The target offers a glutamate in the loop just after one of its helices, an exposed negative charge that invites a positive partner. Around it the site is mixed: a helix face with small and greasy side chains, and a neighboring strand whose backbone is open to hydrogen bonds.

The target is a DUF2188 domain-containing protein from Pseudomonadaceae. The binder is a nanobody, a single antibody domain that reaches its target mainly through three loops, CDR1, CDR2 and CDR3. Residues are counted straight along each chain as shown, not by an antibody scheme.

Target sequence: MDKYHVNPTPMGWELTDQQSQETVLRTLTKDEMFTGLDSLMEGKTASVEVYDRHGTLEEERPYPGSSHPVSTR

Starting nanobody: QVQLQESGGGLVQPGGSLRLSCAASGLISIYNIRSWYRQAPGKERELVATTVSTTDYTQYADSVKGRFTISRDNAKNTVSLQMNSLKPEDTAVYYCNLKEILGSTAEDYWGQGTQVTVSS

Co-folded model of the target and the binder:
Amino acid sequence: MDKYHVNPTPMGWELTDQQSQETVLRTLTKDEMFTGLDSLMEGKTASVEVYDRHGTLEEERPYPGSSHPVSTR
Amino acid sequence: QVQLQESGGGLVQPGGSLRLSCAASGLISIYNIRSWYRQAPGKERELVATTVSTTDYTQYADSVKGRFTISRDNAKNTVSLQMNSLKPEDTAVYYCNLKEILGSTAEDYWGQGTQVTVSS
């Protein structure tokens, strides 16, 4: 039931807890954000909403992802 | 290569306190997630507390909330766990963990563990 947003910022990217309004993670790049997000959400039940640089909701990511691929290549 | 060294374990009476420390060397990314885990004999390893390098975010297992506090000293690359009001069920080997975020990959590092024993 925990809800998080990923938003771009002028300096990079932020992950924010929507209940507490705490900033959980700040990164310079999107790759670092998603790598850190996956690490932080291990073992958690949460929903993460990801926004693009135009302010549009790009994606909703459930955790556990349950079928999250270990390798997609 | 990151190396982690835990310290501060020992034997303590119920209701007592201990402070664990975990020093990191060889860290190259400013993006890291530092955690404490514990494992009692015959049980699965469990997450105890987490902190994130670039924010004030912390998270705790329900069983330790209000009793344990994770803190960070960035100048020394050290994470500490203050454990108050200790109970026999807190008896375990405590491990520090570091996930280093390097672009699109995370590298996972573990300390060797430090024993905490709370005798009833």

Whenever this text speaks of binding, it means a computer's prediction; the structures are computed too, and nothing here is measured.

In the starting model, CDR2 lies along the target's strand residues Val24 to Arg26, while CDR3 covers the helix residues Asp31 to Gly36 and reaches Ser39 and Glu42. CDR1 adds contacts at Thr27, Glu32, Ser39 and Leu40. Each round below tries an edit on the working design, the best version so far.

## Round 1: K99N

Q: Lys99 in the binder's CDR3 packs against the target's Ser39 and forms a salt bridge with its Glu42. The edit K99N puts a shorter, uncharged asparagine there. Can it do the same job?

A: Computed binding goes far down, and the working design stays as it is. The model finds no placement of the edited binder that can be trusted, so there are no new contacts to read. A likely reason is charge: asparagine is polar but neutral, so it cannot replace lysine's salt bridge to Glu42.

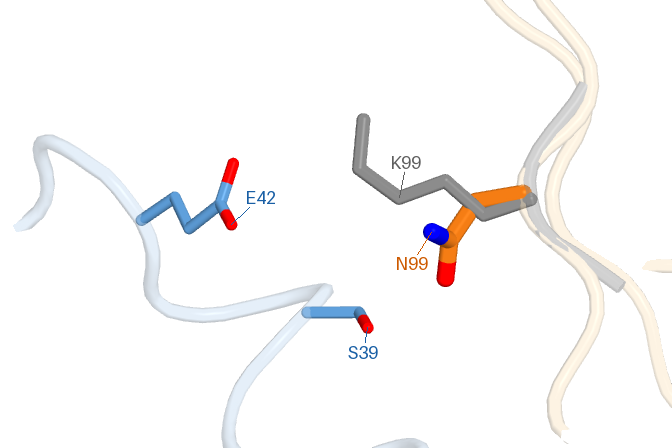
K99N, with the old side chain in gray, the new one in orange and the target's Ser39 and Glu42 in blue, the variant laid onto the earlier design's pose. In every panel, a dashed line is a polar contact in that particular model; only those that persist from model to model count as bonds in the text.

## Round 2: V52I

Q: Val52 in the binder's CDR2 packs on the target's Leu25 and Leu40. V52I adds one carbon to this greasy side chain. Does the extra bulk help?

A: It makes almost no difference: the variant scores level with the working design, which is kept. Ile52 packs on Val24 and Leu25 in place of Leu25 and Leu40, and the binder's Thr54 now packs on Arg26. Both side chains are nonpolar and similar in size, so one greasy contact has probably been traded for another.

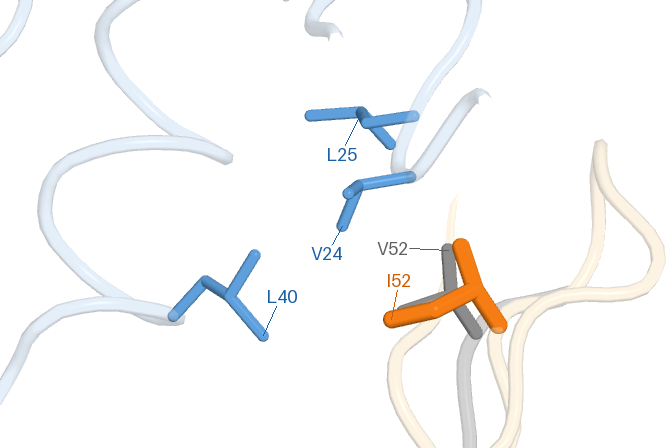
V52I beside the target's Val24, Leu25 and Leu40.

## Round 3: Y57W

Q: Tyr57, also in the binder's CDR2, packs on the target's Val24. Y57W swaps one aromatic ring for a larger one. What might the added surface reach?

A: The variant is expected to be a stronger binder, and it becomes the working design. Trp57 packs on the target's Glu22, Val24 and Leu40, where tyrosine had only Val24. The binder's Thr54 also gains packing on Arg26. The gain plausibly comes from tryptophan's larger aromatic surface, which covers more of the target.

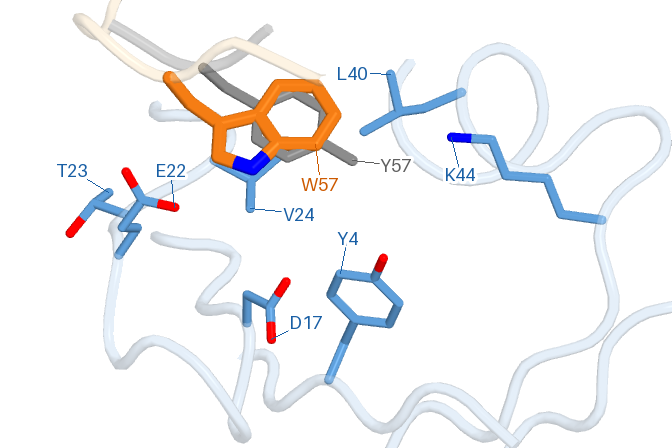
Y57W among the target's Tyr4, Asp17, Glu22, Thr23, Val24, Leu40 and Lys44.

## Round 4: D56G and Q59E

Q: Two edits arrive together in the binder's CDR2. Asp56, replaced by glycine in D56G, has no steady contact with the target. Gln59, replaced by glutamate in Q59E, hydrogen-bonds to the target's Lys44. What does the pair do?

A: Predicted affinity rises, and both edits are carried forward. Glu59 forms a salt bridge with Lys44, though it also sits near the target's Asp2, a like charge. Gly56 still touches nothing steadily. Nearby, Val52 gains packing on Val24, Thr55 on Arg26, and Trp57 a hydrogen bond to Glu22. Opposite charges at Glu59 and Lys44 may well contribute, but the edits were never tried apart, so neither can take the credit alone.

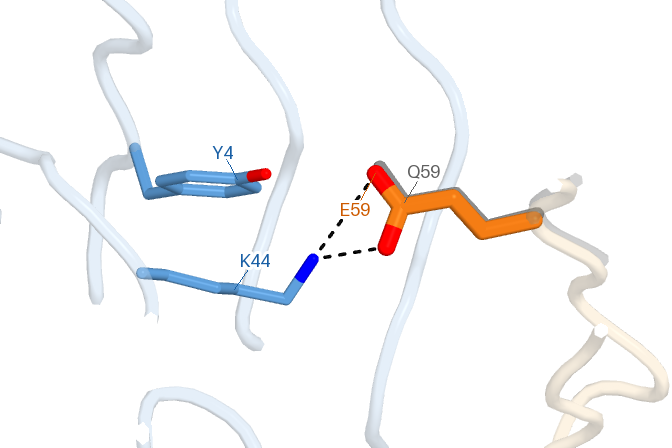
Q59E beside the target's Tyr4 and Lys44.

## Round 5: R34M

Q: Arg34 lies in the binder's CDR1 but has no steady contact with the target. R34M replaces its positive charge with a flexible, nonpolar side chain. Is a residue that touches nothing free to change?

A: Apparently not: the variant scores far below the working design, which is retained. Met34 makes no steady target contact either, and the only recorded shift is at Val52, which exchanges packing on Val24 for packing on Leu40. These contacts do not explain so large a drop. Arginine may matter within the binder itself, but the model's contacts cannot confirm that.

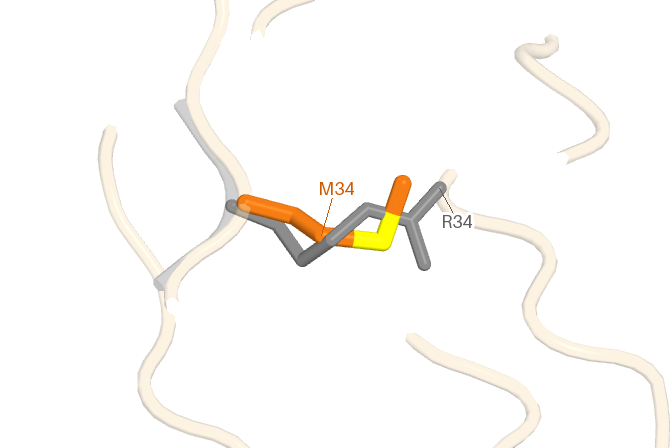
R34M, with no target residue close enough to be drawn.

## Round 6: V52I and W57Y

Q: This round changes two CDR2 positions of the binder. Val52 packs on the target's Val24 and Leu25, and V52I enlarges it. Trp57 packs on Glu22, Val24 and Leu40 and hydrogen-bonds to Glu22, and W57Y returns it to tyrosine. Can the first edit make up for the second?

A: The pair is expected to be a weaker binder, so neither edit is kept. Ile52 packs on Val24 and Leu40. Tyr57 holds its packing on Glu22 and Val24 but loses Leu40 and the hydrogen bond. The smaller aromatic ring is a plausible cause, although this round alone cannot separate the two edits.

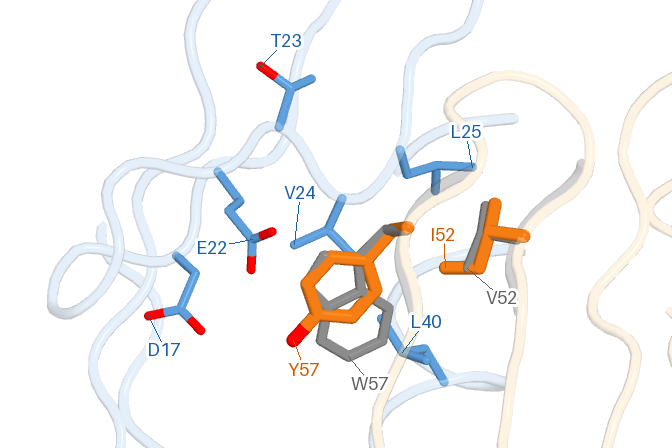
W57Y and V52I among the target's Asp17, Glu22, Thr23, Val24, Leu25 and Leu40.

## Round 7: Y31T

Q: Tyr31 in the binder's CDR1 packs on the target's Thr27 and Glu32, and its side chain hydrogen-bonds to the backbone of Leu28. Y31T leaves a much smaller polar side chain. What happens when so much contact is cut away?

A: Computed binding goes up, and Thr31 joins the working design. It has only light contact with the target's Leu25, Arg26, Thr27 and Glu32. Elsewhere, Ile33 loses its packing on Ser39, while Val52 gives up Val24 and gains Leu40. The contact list, shorter at this position, does not explain the improvement. It does show that a large aromatic is not required here in the model.

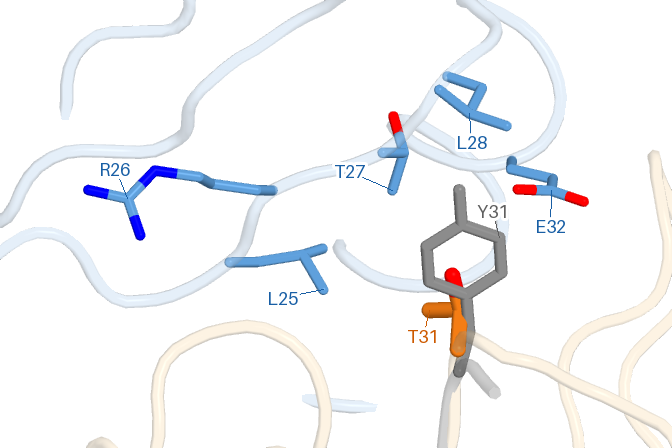
Y31T near the target's Leu25, Arg26, Thr27, Leu28 and Glu32.

## Round 8: A106V

Q: Ala106 in the binder's CDR3 only grazes the target's Thr35 and Ser39. A106V makes this small nonpolar side chain somewhat bulkier. Is there anything to gain?

A: Nothing clear: the variant scores about even with the working design, which does not change. Val106 has the same light contact with Thr35 and Ser39. Yet the model loses Lys99's packing on Ser39, its salt bridge with Glu42, and the backbone hydrogen bond from Ser104 to Thr35. Why those losses cost so little is not evident from the contacts.

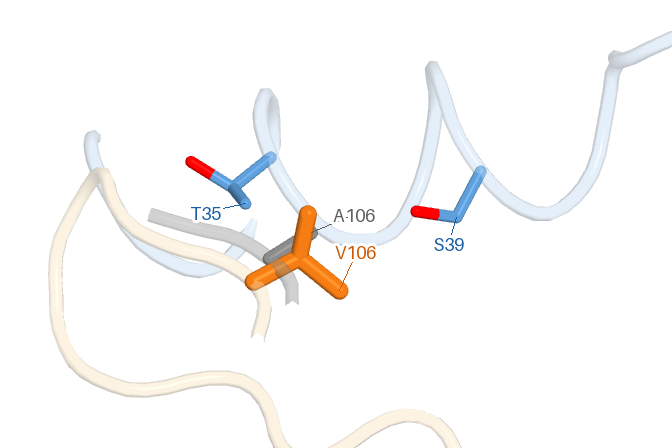
A106V beside the target's Thr35 and Ser39.

## Round 9: I30R

Q: Ile30 in the binder's CDR1 has no steady target contact. I30R gives the position a long, positively charged side chain. Does it find a partner?

A: Hardly, and predicted affinity stays about where it was, so the working design keeps its isoleucine. Arg30 comes only lightly against the target's Leu28. Leucine is nonpolar and offers no opposite charge, which probably leaves arginine's charge with little to do.

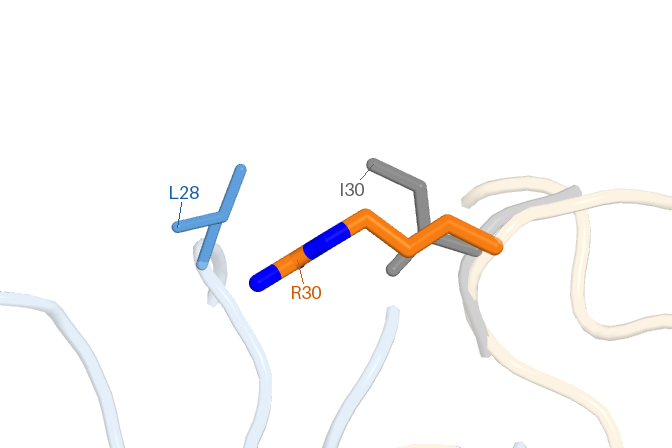
I30R near the target's Leu28.

## Round 10: T105K

Q: Thr105 in the binder's CDR3 lightly touches the target's Thr35. T105K installs a longer side chain with a positive charge. Does the extra reach matter?

A: The prediction is essentially unmoved, and the edit is not carried forward. Lys105 still makes only light contact with Thr35, and no salt bridge appears. Threonine is neutral, so the new charge likely gains nothing from this neighbor.

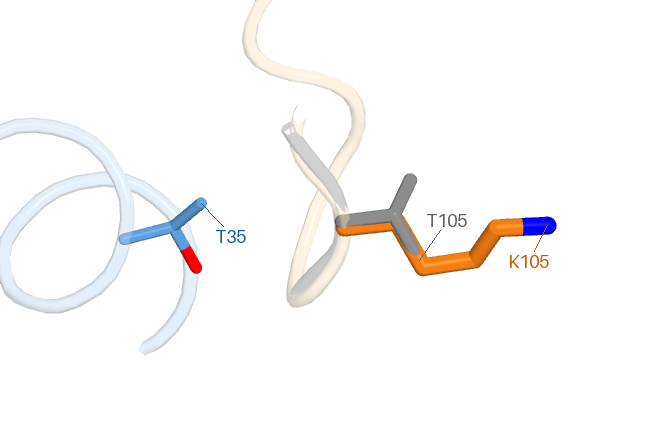
T105K beside the target's Thr35.

## Round 11: W57R

Q: Trp57 in the binder's CDR2 now packs on the target's Glu22 and Val24 and hydrogen-bonds to Glu22. W57R offers a positive charge to this acidic neighborhood. Can charge replace the aromatic ring?

A: The variant is expected to be a far weaker binder, and tryptophan stays. This is despite Arg57 forming salt bridges with both Asp17 and Glu22 and still packing on Val24. Thr54 adds a backbone hydrogen bond to Arg26, but Lys99 loses its salt bridge with Glu42. The likely lesson is that broad aromatic packing matters more here than added charge.

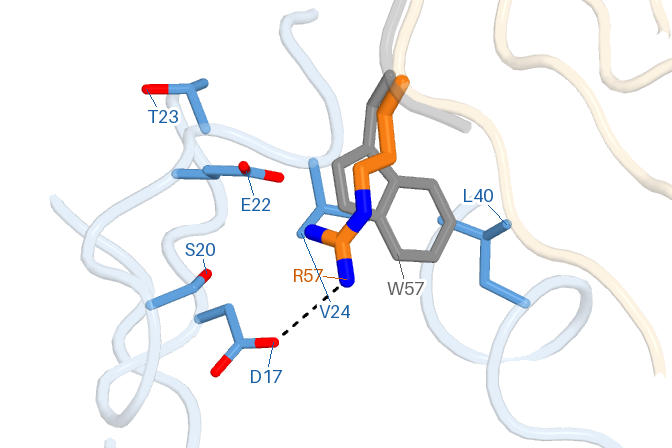
W57R among the target's Asp17, Ser20, Glu22, Thr23, Val24 and Leu40.

## Round 12: T54D

Q: Thr54 in the binder's CDR2 packs on the target's Arg26, and its side chain hydrogen-bonds to that residue's backbone. T54D brings a negative charge close to a positive residue. Does the attraction pay off?

A: Computed binding goes down, and the edit is dropped. Asp54 makes only slight contact with Arg26, with neither the old hydrogen bond nor a salt bridge. Glu59 is also again close to Asp2, a like charge. Losing threonine's hydrogen bond and packing probably outweighs any general attraction between the charges.

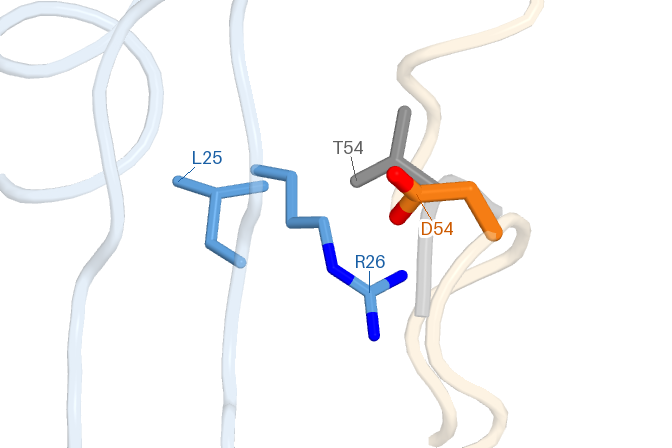
T54D beside the target's Leu25 and Arg26.

## Round 13: A106G

Q: Ala106 in the binder's CDR3 makes light contact with the target's Thr35 and Ser39. A106G removes its one side-chain carbon. Can so small a change matter?

A: It can: the variant scores far below the working design, which remains in place. No reliable placement of the binder emerges, so its contacts cannot be compared. Glycine is more flexible than alanine, which may unsettle CDR3, but the light contacts of Ala106 do not account for the size of the drop.

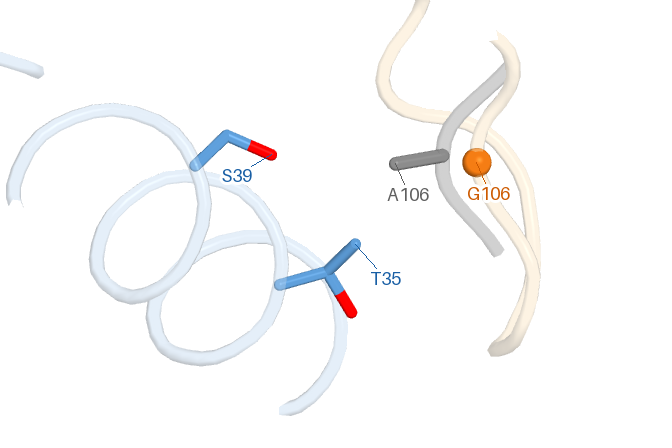
A106G near the target's Thr35 and Ser39, with the variant laid onto the earlier design's pose.

## Round 14: V52Q and A106V

Q: Val52 in the binder's CDR2 packs on the target's Leu25 and Leu40, and V52Q makes it polar. Ala106 in CDR3 lightly touches Thr35 and Ser39, and A106V enlarges it. How do the two edits fare together?

A: Predicted affinity falls steeply, and neither is adopted. Gln52 keeps Leu25 but not Leu40, while Val106 packs on Thr35. Thr54 gains a backbone hydrogen bond to Arg26. Against that, Trp57 loses its hydrogen bond to Glu22, and Lys99 loses both Ser39 and Glu42. Polar glutamine is a poor match for the leucines, and A106V alone was nearly neutral, so V52Q is the likelier culprit; it was not tested alone.

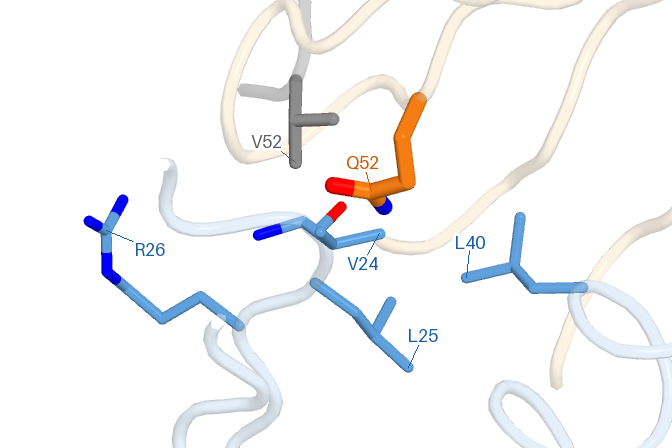
V52Q beside the target's Val24, Leu25, Arg26 and Leu40.

## Round 15: T31H and T54W

Q: Thr31 in the binder's CDR1 lightly touches the target's Leu25, Arg26, Thr27 and Glu32, and T31H gives it an aromatic ring. Thr54 in CDR2 packs on Arg26 and hydrogen-bonds to its backbone, and T54W makes it far larger. Do two rings add grip?

A: The pair is expected to be a much weaker binder, and the working design stands. His31 has no steady target contact. Trp54 packs on Leu25 and keeps the hydrogen bond to Arg26's backbone. Ile33 gains Ser39 and Trp57 gains Leu40, but Val52 loses Leu40, Thr55 loses Arg26, and Gly103 loses its backbone hydrogen bond to Thr35. Glu59 also nears Asp2. Tryptophan's bulk may disturb the neighboring fit, but the edits' effects cannot be separated.

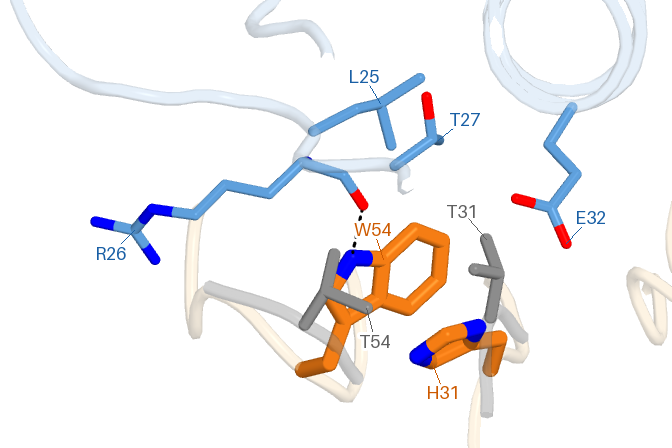
T54W and T31H near the target's Leu25, Arg26, Thr27 and Glu32.

## Round 16: W57Y

Q: Trp57 in the binder's CDR2 packs on the target's Glu22 and Val24 and hydrogen-bonds to Glu22. W57Y, made alone, restores the smaller ring. Is tyrosine enough?

A: Not by this prediction: the variant scores below the working design, and tryptophan is kept. Tyr57 still packs on Glu22 and Val24 but lacks the hydrogen bond. The smaller aromatic surface and the missing bond together offer a likely reason.

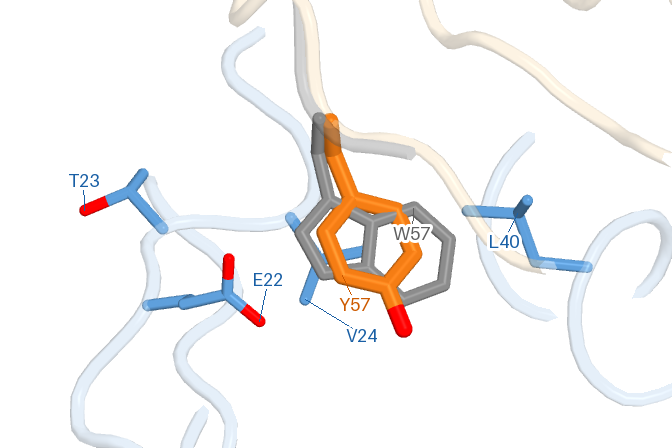
W57Y beside the target's Glu22, Thr23, Val24 and Leu40.

## The design that remains

The overall best is the working design from round 7, carrying Y31T, D56G, Y57W and Q59E. It is expected to be a far stronger binder than the starting nanobody, and its modelled interface is confident.

Final nanobody: QVQLQESGGGLVQPGGSLRLSCAASGLISITNIRSWYRQAPGKERELVATTVSTTGWTEYADSVKGRFTISRDNAKNTVSLQMNSLKPEDTAVYYCNLKEILGSTAEDYWGQGTQVTVSS

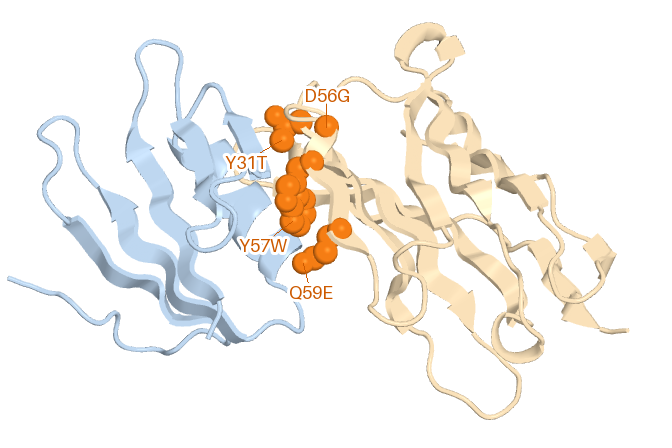
The whole final complex, with the target in pale blue, the binder in pale orange and the side chains that differ from the start as orange spheres.

## What this target wants from a binder

Q: Which binder positions carry the interface, and what should each provide?

A: At position 57, the predictions favor tryptophan, packed on the target's Glu22 and Val24. Tyrosine does less well, and arginine much worse even with two salt bridges. Position 52 suits a nonpolar side chain near Leu25 and Leu40: valine and isoleucine are nearly equal, while glutamine appears only in a pair that fails badly. At 54, threonine fits beside Arg26; aspartate is worse, and tryptophan is doubtful because it came with another edit.

At position 99, lysine suits Ser39 and Glu42, and asparagine does poorly, although round 8 shows that the modelled contacts can vanish without a clear penalty. Glutamate at 59 is a reasonable partner for Lys44, but its benefit is tied to D56G, and Asp2 is a nearby like charge.

Q: What is best avoided?

A: The predictions speak against glycine at 106, where alanine and valine both serve, and against methionine at 34, even though Arg34 touches nothing on the target. They also caution against assuming that more contact is better: at 31, small threonine outscores tyrosine. Added positive charge at 30 or 105 brings no clear change.